The target is an ABM domain-containing protein from Planctomycetota, possibly one domain of a longer chain, and the binder is a minibinder of 92 residues. Every structure and every outcome here comes from computation, not experiment, and any of them may be mistaken.

Target sequence: MSVLSVFHIEVHPEQEKAFVADVLATFPIAQKQKGLKGAKAYVPVGEKYKYLLITEWESEKDIKNWMENPDHKKVIAKAGKYVKDHCIKRYSPK

Starting binder sequence: SELLDGLSSREVRYYFLAMVDLFNQYPGNRVVLEEEEEEEEPEPPRGIVRVSRRVLRRILRRKLRRMGGVSEEEIERIVDVAVDSVKAIYQN

Backbone model:
Amino acid sequence: MSVLSVFHIEVHPEQEKAFVADVLATFPIAQKQKGLKGAKAYVPVGEKYKYLLITEWESEKDIKNWMENPDHKKVIAKAGKYVKDHCIKRYSPK
Amino acid sequence: SELLDGLSSREVRYYFLAMVDLFNQYPGNRVVLEEEEEEEEPEPPRGIVRVSRRVLRRILRRKLRRMGGVSEEEIERIVDVAVDSVKAIYQN
């Protein structure tokens, strides 16, 4: 049974490259996390500077552990400067 | 990172999509570039996935072509950056 973490992200145009680079730099950190099952990314049709990132996890606890990971938190704190708006939702099959 | 400076915003979007797809193809693995010796795409093992630059370029070209709407010139610019990014991201 899987839990999805769904991030809708809008970035400042001038910060898009920095945002993308920093998100991708978290991949080696994420690979070490217990419970990560996969990731998919999408962009909205006809819109710029917006991203949808979906990660799949074995449990909600695994998502919480990822959000509390110190190396990940450093990236999140820096990413706040790039992001114009965001929405994060978690989804369970229940 | 300065690796993306040569890409347009449109190319950066495709780059991001391709890199996330690459990550998902080899989940739980660190992708490490090797000298060009292999002709086949690696199976997704746990731990480390070793791939030649030639094979990695082939994988990324395929992913970008499947997305549609990307010119061959754009693909080559994105692929050049993406291959260098794998080293920078995974082999620090």
């Amino acid at each position: 049974m899987s839990v999805l973490s769904v991030f809708h992200i809008e970035v400042h145009p001038e910060q898009e490259k920095a945002f993308v680079a920093d998100v991708l730099a978290t991949f080696p950190i994420a690979q070490k996390q217990k419970g990560l099952k996969g990731a998919k990314a999408y962009v909205p049709v006809g819109e710029k500077y917006k991203y949808l990132l979906i990660t799949e996890w074995e449990s909600e606890k695994d998502i919480k552990n990822w959000m509390e990971n110190p190396d990940h938190k450093k990236v999140i704190a820096k990413a706040g400067k790039y992001v114009k708006d965001h929405c994060i939702k978690r989804y369970s099959p229940k | 990172s300065e690796l993306l400076d040569g890409l347009s915003s449109r190319e950066v979007r495709y780059y991001f999509l391709a890199m996330v797809d690459l990550f998902n193809q080899y989940p739980g693995n660190r992708v490490v570039l090797e000298e060009e010796e292999e002709e086949e795409e690696p199976e997704p093992p746990r731990g480390i996935v070793r791939v030649s630059r030639r094979v990695l370029r082939r994988i990324l070209r395929r992913k970008l072509r499947r997305m549609g709407g990307v010119s061959e010139e754009e693909i080559e610019r994105i692929v050049d950056v993406a291959v260098d990014s794998v080293k920078a991201i995974y082999q620090n």

The site on the target combines a helix, running from Glu16 to Gln31, with the strands around Lys37 to Tyr42 and Tyr51 to Leu53. Val20, Val23, Leu24, Phe27 and Ala41 give it a greasy middle, while Glu16, Lys17 and Lys37 bring charge. The binder covers it mainly with its first helix, helped by the loops at either end of that helix and by the tail of its third helix. Each trial modifies the incumbent, the best design so far.

Trial 1 swaps Leu4 to Arg in the binder's first loop. The new version is inferior by the score, so the starting design remains the incumbent. Leu4 lies against the target's Lys17 and Val20, and its backbone hydrogen-bonds to Lys17. Arg4 keeps none of this, although neighboring Asp5 trades its own backbone hydrogen bond for a salt bridge with Lys17. Placing a positive charge near a lysine is a likely cause.

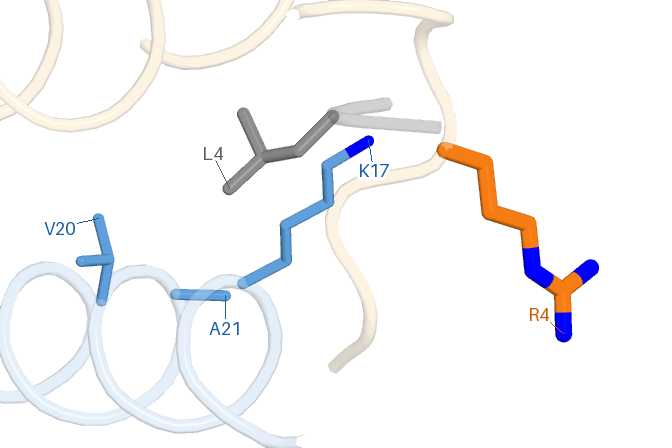
Leu4 to Arg near target residues Lys17, Val20 and Ala21, with the old side chain gray, the new one orange and the target's residues blue. Each close-up shows one of several predicted models, with close polar atoms joined by dashes; the discussion ignores those that don't recur across predictions.

Trial 2 swaps Arg30 to Gln, at the start of the binder's first strand. It is superior by the score, and Gln30 enters the incumbent. Arg30 has no lasting contact with the target, and Gln30 only grazes Lys32. Removing a positive charge from a lysine's surroundings may help, but so slight a contact is thin evidence.

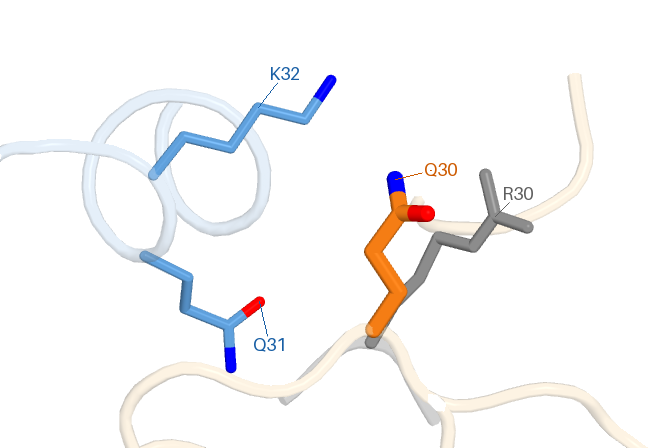
Arg30 to Gln, with target residues Gln31 and Lys32.

Trial 3 combines three swaps: Pro27 to Leu in the loop after helix 1, Pro45 to Val in a distant loop, and Val86 to Thr in helix 3. Predicted affinity increases, and all three are carried forward. Pro27 merely brushes the target's Lys37, whereas Leu27 settles against Gln31, Leu36 and Lys37. The binder's Phe23 also reaches Ala30. Positions 45 and 86 touch nothing before or after. The added greasy surface at 27 is the visible candidate, but the trial does not isolate it.

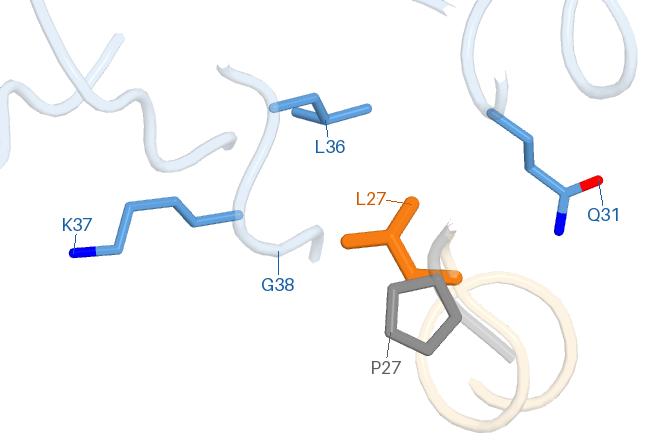
Pro27 to Leu, with target residues Gln31, Leu36, Lys37 and Gly38.

Trial 4 swaps Asn29 to Phe in the same loop. The predicted effect on the complex is close to nil, and the incumbent stays. Asn29 has only a faint contact with Gln31, and Phe29 does little more, skimming Gln31 and Lys32. Elsewhere, the binder's Val20 loses its contact with the target's Phe27. A large aromatic ring seems to gain little where it finds no surface to cover.

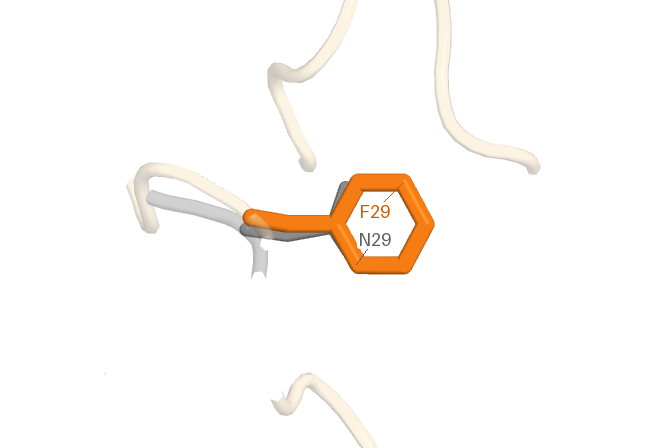
Asn29 to Phe, with no target residue close enough to be drawn.

Trial 5 makes three swaps in helix 1: Phe16 to Leu, Leu17 to Lys and Phe23 to Ile. Together they are predicted to destabilize the complex strongly, and the incumbent stays. Leu16 keeps most of Phe16's contacts but loses Val23. Lys17 of the binder holds only Ala41, where Leu17 also covers Tyr42 and Val43. Ile23 keeps Phe27 and Gln31, gaining a backbone hydrogen bond to Gln31, but gives up Ala30, Leu36 and Ala39. The shared loss of greasy contact probably matters; the share of each swap is unknown.

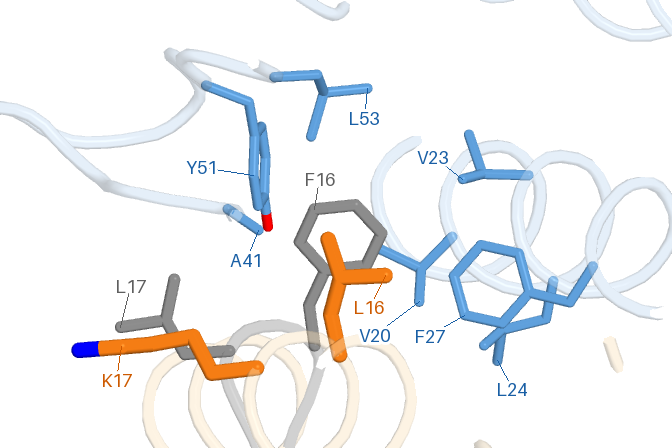
Phe16 to Leu and Leu17 to Lys, among target residues Val20, Val23, Leu24, Phe27, Ala41, Tyr51 and Leu53.

Trial 6 swaps Ile89 to Tyr, near the end of helix 3. By the score it is level with the incumbent, which stays. Ile89 rests on Leu24 and Pro28. Tyr89 retains both, adds Ala25, and its side chain hydrogen-bonds to the backbone of Ala21. These extra contacts bring no predicted gain, and the structure does not say why.

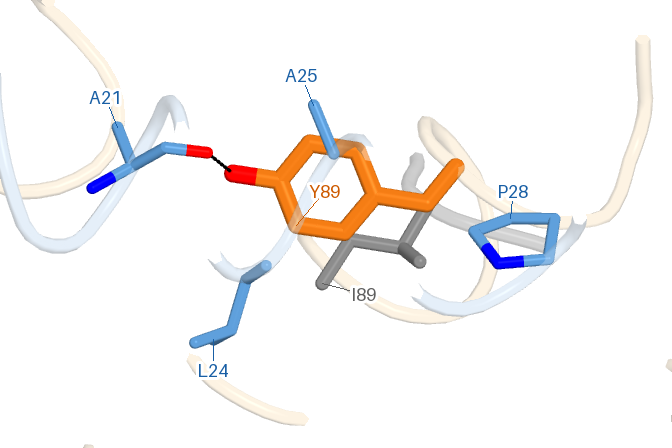
Ile89 to Tyr, with target residues Ala21, Leu24, Ala25 and Pro28.

Trial 7 joins Ser1 to Trp at the binder's start, Leu27 to Thr, and Tyr90 to Thr in helix 3. Predicted affinity decreases sharply, and the incumbent stays. Trp1 gains a contact with Ala21. Thr27 gives up Gln31 but reaches Gly38, keeping Leu36 and Lys37. Thr90 loses everything Tyr90 covers: Phe27, Pro28 and Gln31. Ile89 also lets go of Leu24. Losing the aromatic ring at 90 is a plausible part of the cost, though the swaps are not separated.

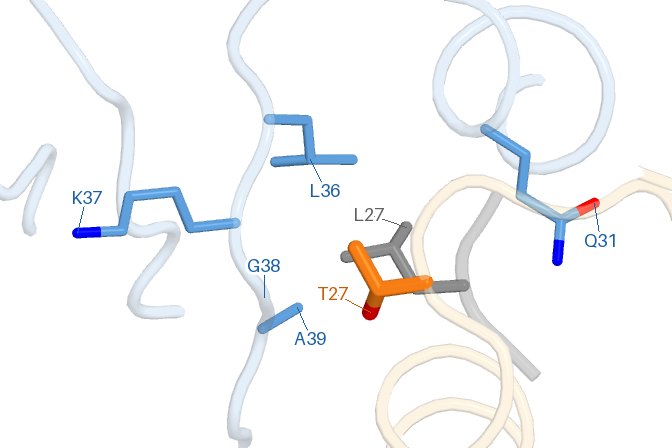
Leu27 to Thr, with target residues Gln31, Leu36, Lys37, Gly38 and Ala39.

Trial 8 swaps Tyr14 to Phe in helix 1. The score barely registers it, and the incumbent stays. Neither side chain has a lasting contact with the target, so removing one hydroxyl here would be expected to matter little. The only change is that the binder's Tyr90 loses its contact with Gln31.

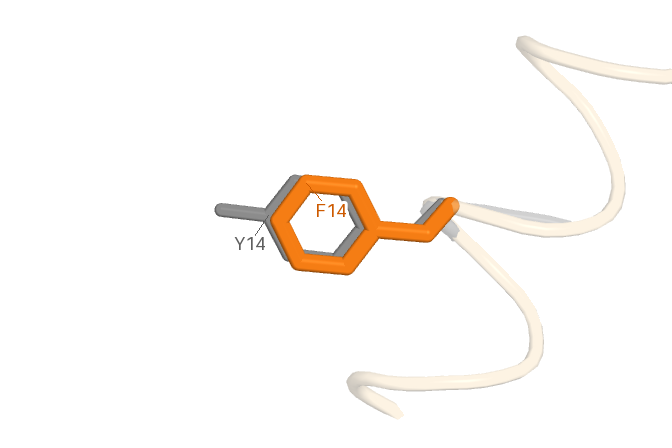
Tyr14 to Phe, with no target residue close enough to be drawn.

Trial 9 places three swaps in helix 1: Ser9 to Asp, Phe23 to Arg and Tyr26 to Phe. The result is far inferior by the score, and the incumbent stays. Ser9 hydrogen-bonds to Glu16; Asp9 instead puts a second negative charge beside it, while finding a hydrogen bond to Tyr49. Arg23 retains Phe27 and gains a backbone hydrogen bond to Gln31, but loses the rest of Phe23's greasy contacts. Position 26 only skims Gln31 either way. Unfavorable charge at 9 and 23 is the likely theme, with the blame undivided.

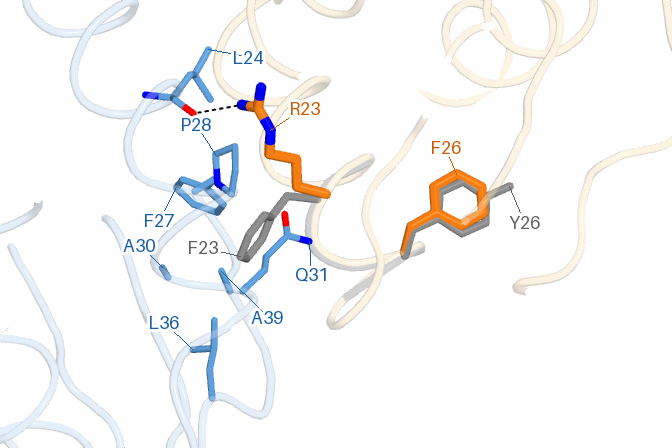
Phe23 to Arg and Tyr26 to Phe, among target residues Leu24, Phe27, Pro28, Ala30, Gln31, Leu36 and Ala39.

Trial 10 swaps Leu4 to Ile. Predicted affinity is essentially unchanged, and the incumbent stays. Ile4 still covers Lys17 and Val20, though the backbone hydrogen bond to Lys17 disappears. Because the two side chains are similar in size and greasiness, the preserved packing may be what counts.

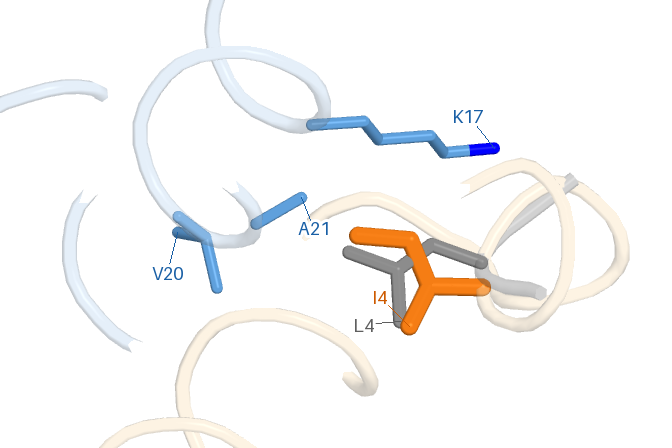
Leu4 to Ile, with target residues Lys17, Val20 and Ala21.

Trial 11 brings together Leu4 to Tyr, Ser9 to Ile and Phe23 to Ala. The combination is predicted to destabilize the complex severely, and the incumbent stays. Tyr4 keeps the backbone hydrogen bond and Lys17 but exchanges Val20 for Ala21. Ile9 cannot replace Ser9's hydrogen bond to Glu16. Ala23 holds Phe27 and Gln31 yet leaves Ala30, Leu36 and Ala39 uncovered. Ala23's small size probably contributes, but no swap is tested alone.

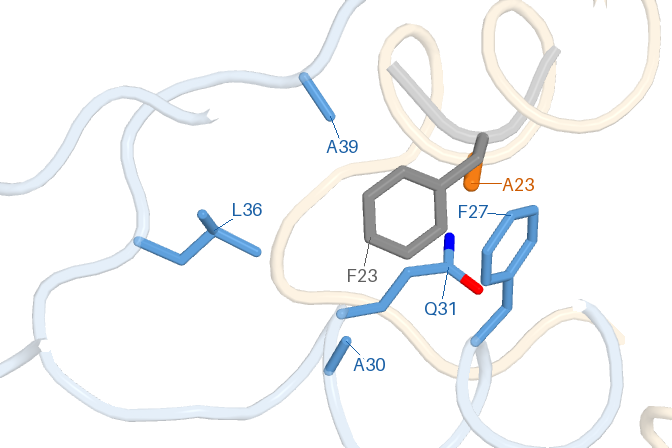
Phe23 to Ala, with target residues Phe27, Ala30, Gln31, Leu36 and Ala39.

Trial 12 combines Phe16 to Leu, Val20 to Met and Asn24 to Gln, all in helix 1. The score hardly moves, and the incumbent stays. Leu16 loses Leu24 and Ala41 but keeps Val20, Val23 and Tyr51. Met20 holds all of Val20's contacts. Gln24 preserves the side-chain hydrogen bond to the backbone of Ala39 and adds Gly38. Swaps that conserve greasy or polar character appear tolerable here, at least as a set.

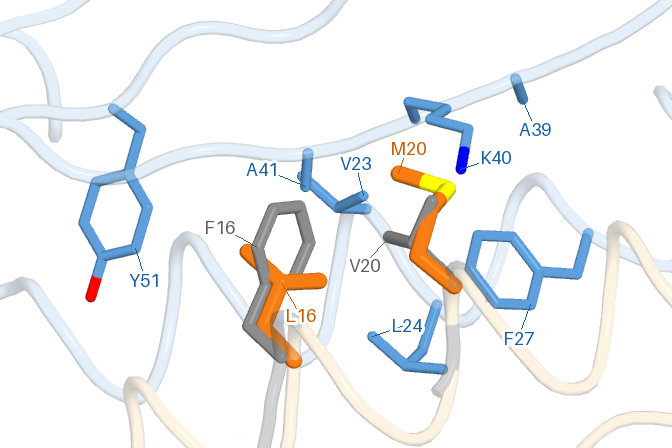
Phe16 to Leu and Val20 to Met, among target residues Val23, Leu24, Phe27, Ala39, Lys40, Ala41 and Tyr51.

Trial 13 swaps Tyr15 to Ile in helix 1. It comes out about equal to the incumbent, which stays. Tyr15 covers Val20 and Leu24, and Ile15 loses both. Meanwhile Leu4 gains Ala21 and Ile89 gains Ala25, while Leu4's backbone hydrogen bond and Phe16's contact with Leu24 vanish. The new contacts may offset the losses.

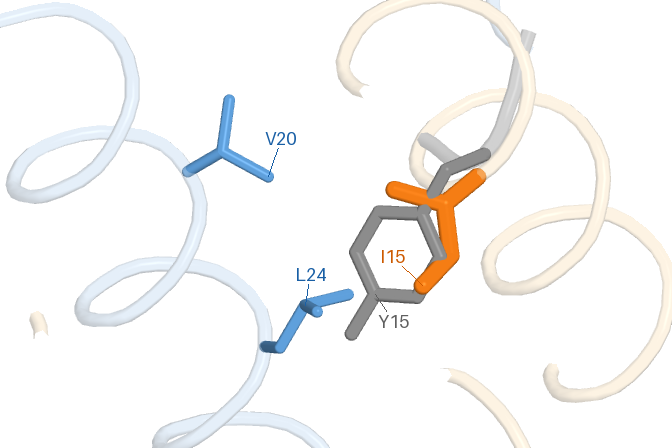
Tyr15 to Ile, with target residues Val20 and Leu24.

Trial 14 combines Leu7 to Asp in the first loop, Asn24 to Gln, and Gly28 to Tyr in the loop after helix 1. Predicted affinity falls steeply, and the incumbent stays. The whole binder shifts on the target. The backbone hydrogen bonds from positions 5 and 7 to Lys17 are lost, as is Leu4's packing. Gln24 keeps its bond to Ala39, and Tyr28 only grazes Gln31, Leu36 and Lys37. The contacts do not show which swap causes the shift.

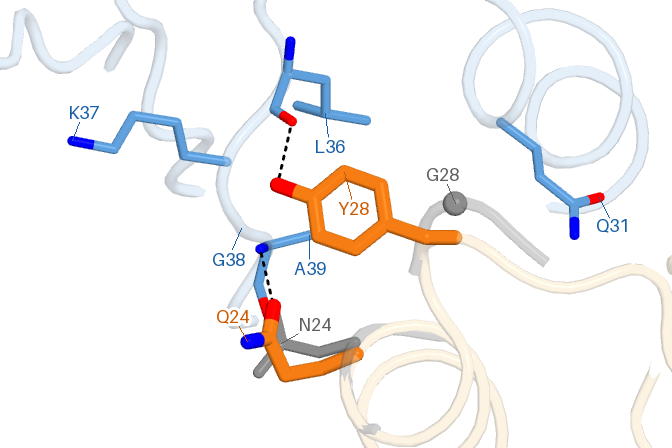
Gly28 to Tyr and Asn24 to Gln, among target residues Gln31, Leu36, Lys37, Gly38 and Ala39.

Trial 15 swaps Val20 to Phe in the middle of helix 1. The complex is predicted to be neither more nor less stable, and the incumbent stays. Phe20 keeps Phe27, Ala39, Lys40 and Ala41, and adds Leu53. The site evidently has room for a larger greasy side chain in the model, but the extra contact earns nothing measurable by the score.

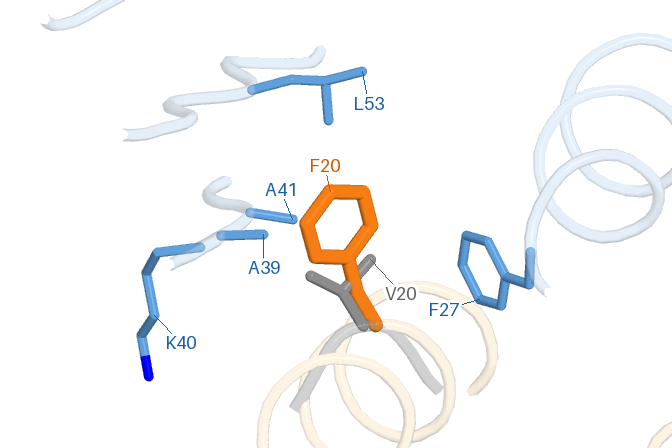
Val20 to Phe, with target residues Phe27, Ala39, Lys40, Ala41 and Leu53.

Trial 16 joins Ser9 to His, Val12 to Trp and Gly28 to Ser. It is far inferior by the score, and the incumbent stays. His9 keeps the hydrogen bond to Glu16 and adds Lys48 and Tyr49. Trp12 retains Lys17 and Val20 but loses Glu16, while Ser28 loses a faint touch on Gln31. Leu4 loses all its contacts. Trp12's bulk may disturb that neighboring loop, though this remains a guess.

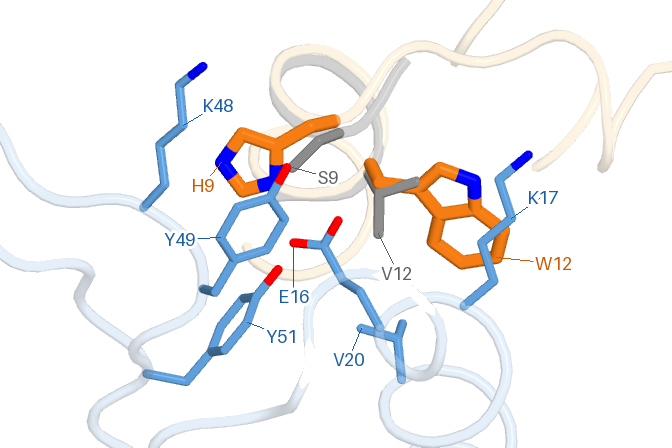
Val12 to Trp and Ser9 to His, among target residues Glu16, Lys17, Val20, Lys48, Tyr49 and Tyr51.

Trial 17 combines Tyr26 to His, Asn29 to Glu and Ile89 to Lys. Predicted affinity decreases, and the incumbent stays. Glu29 gains a backbone hydrogen bond to Gln31, and His26 loses a marginal contact. Lys89 abandons Leu24 and Pro28, and Tyr90 loses Pro28 and Gln31. A charged side chain probably suits this greasy patch poorly, but the trial does not single it out.

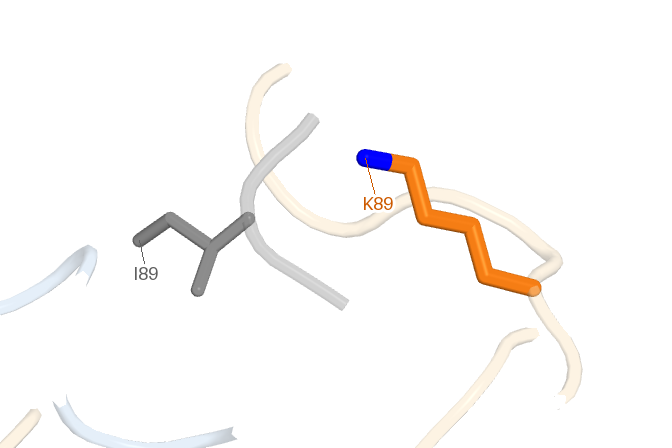
Ile89 to Lys, with the old binder laid onto the new pose and no target residue close enough to be drawn.

Trial 18 combines Ser1 to Tyr, Phe23 to Trp and Ile89 to Arg. The set is predicted to destabilize the complex greatly, and the incumbent stays. Trp23 keeps every contact of Phe23 and adds a side-chain hydrogen bond to the backbone of Phe27. Tyr1 still only skims Ala21. Arg89, however, loses both Leu24 and Pro28. Charge at 89 is again a reasonable suspect, while Trp23 cannot be cleared or blamed.

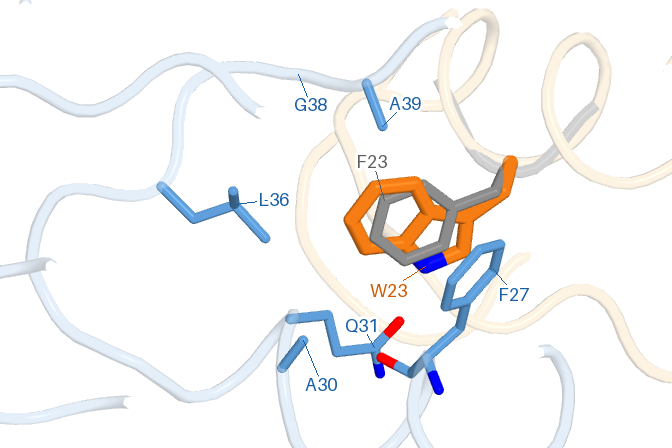
Phe23 to Trp, with target residues Phe27, Ala30, Gln31, Leu36, Gly38 and Ala39.

The overall best is the design from trial 3, which carries Leu27, Gln30, Val45 and Thr86 and is superior to the start by the score.

Final binder sequence: SELLDGLSSREVRYYFLAMVDLFNQYLGNQVVLEEEEEEEEPEPVRGIVRVSRRVLRRILRRKLRRMGGVSEEEIERIVDVAVDSTKAIYQN

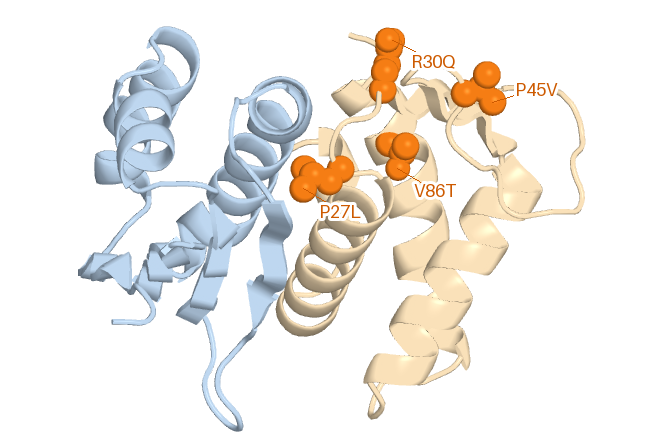
The whole final complex, with the target pale blue, the binder pale orange, and the side chains that differ from the start as orange spheres.

The predictions favor a binder that lays a greasy helix across this target. Positions 16 and 20 cover its center and call for greasy side chains, with some freedom in size: Val20 to Phe is neutral alone, and Leu16 and Met20 are neutral together. Position 23 faces Phe27, Ala30, Leu36 and Ala39. Phe is the safest choice there, since Ile, Arg, Ala and Trp all appear in strongly inferior sets, though never alone. Position 4 accepts Leu or Ile over Lys17 and Val20, but not Arg.

At the edges, Ile or Tyr serves at 89, while Lys and Arg occur only in inferior combinations. Leu27 and Tyr90 add useful-looking cover, with their individual value unproven. Polar side chains have their place too: Ser9 reaches Glu16, and Asn or Gln at 24 reaches the backbone of Ala39. What to avoid, on this evidence, is positive charge near Lys17 and, more tentatively, charge on the greasy patches or an acid beside Glu16. Gln is favored over Arg at 30, and positions 14 and 29 have little contact to improve.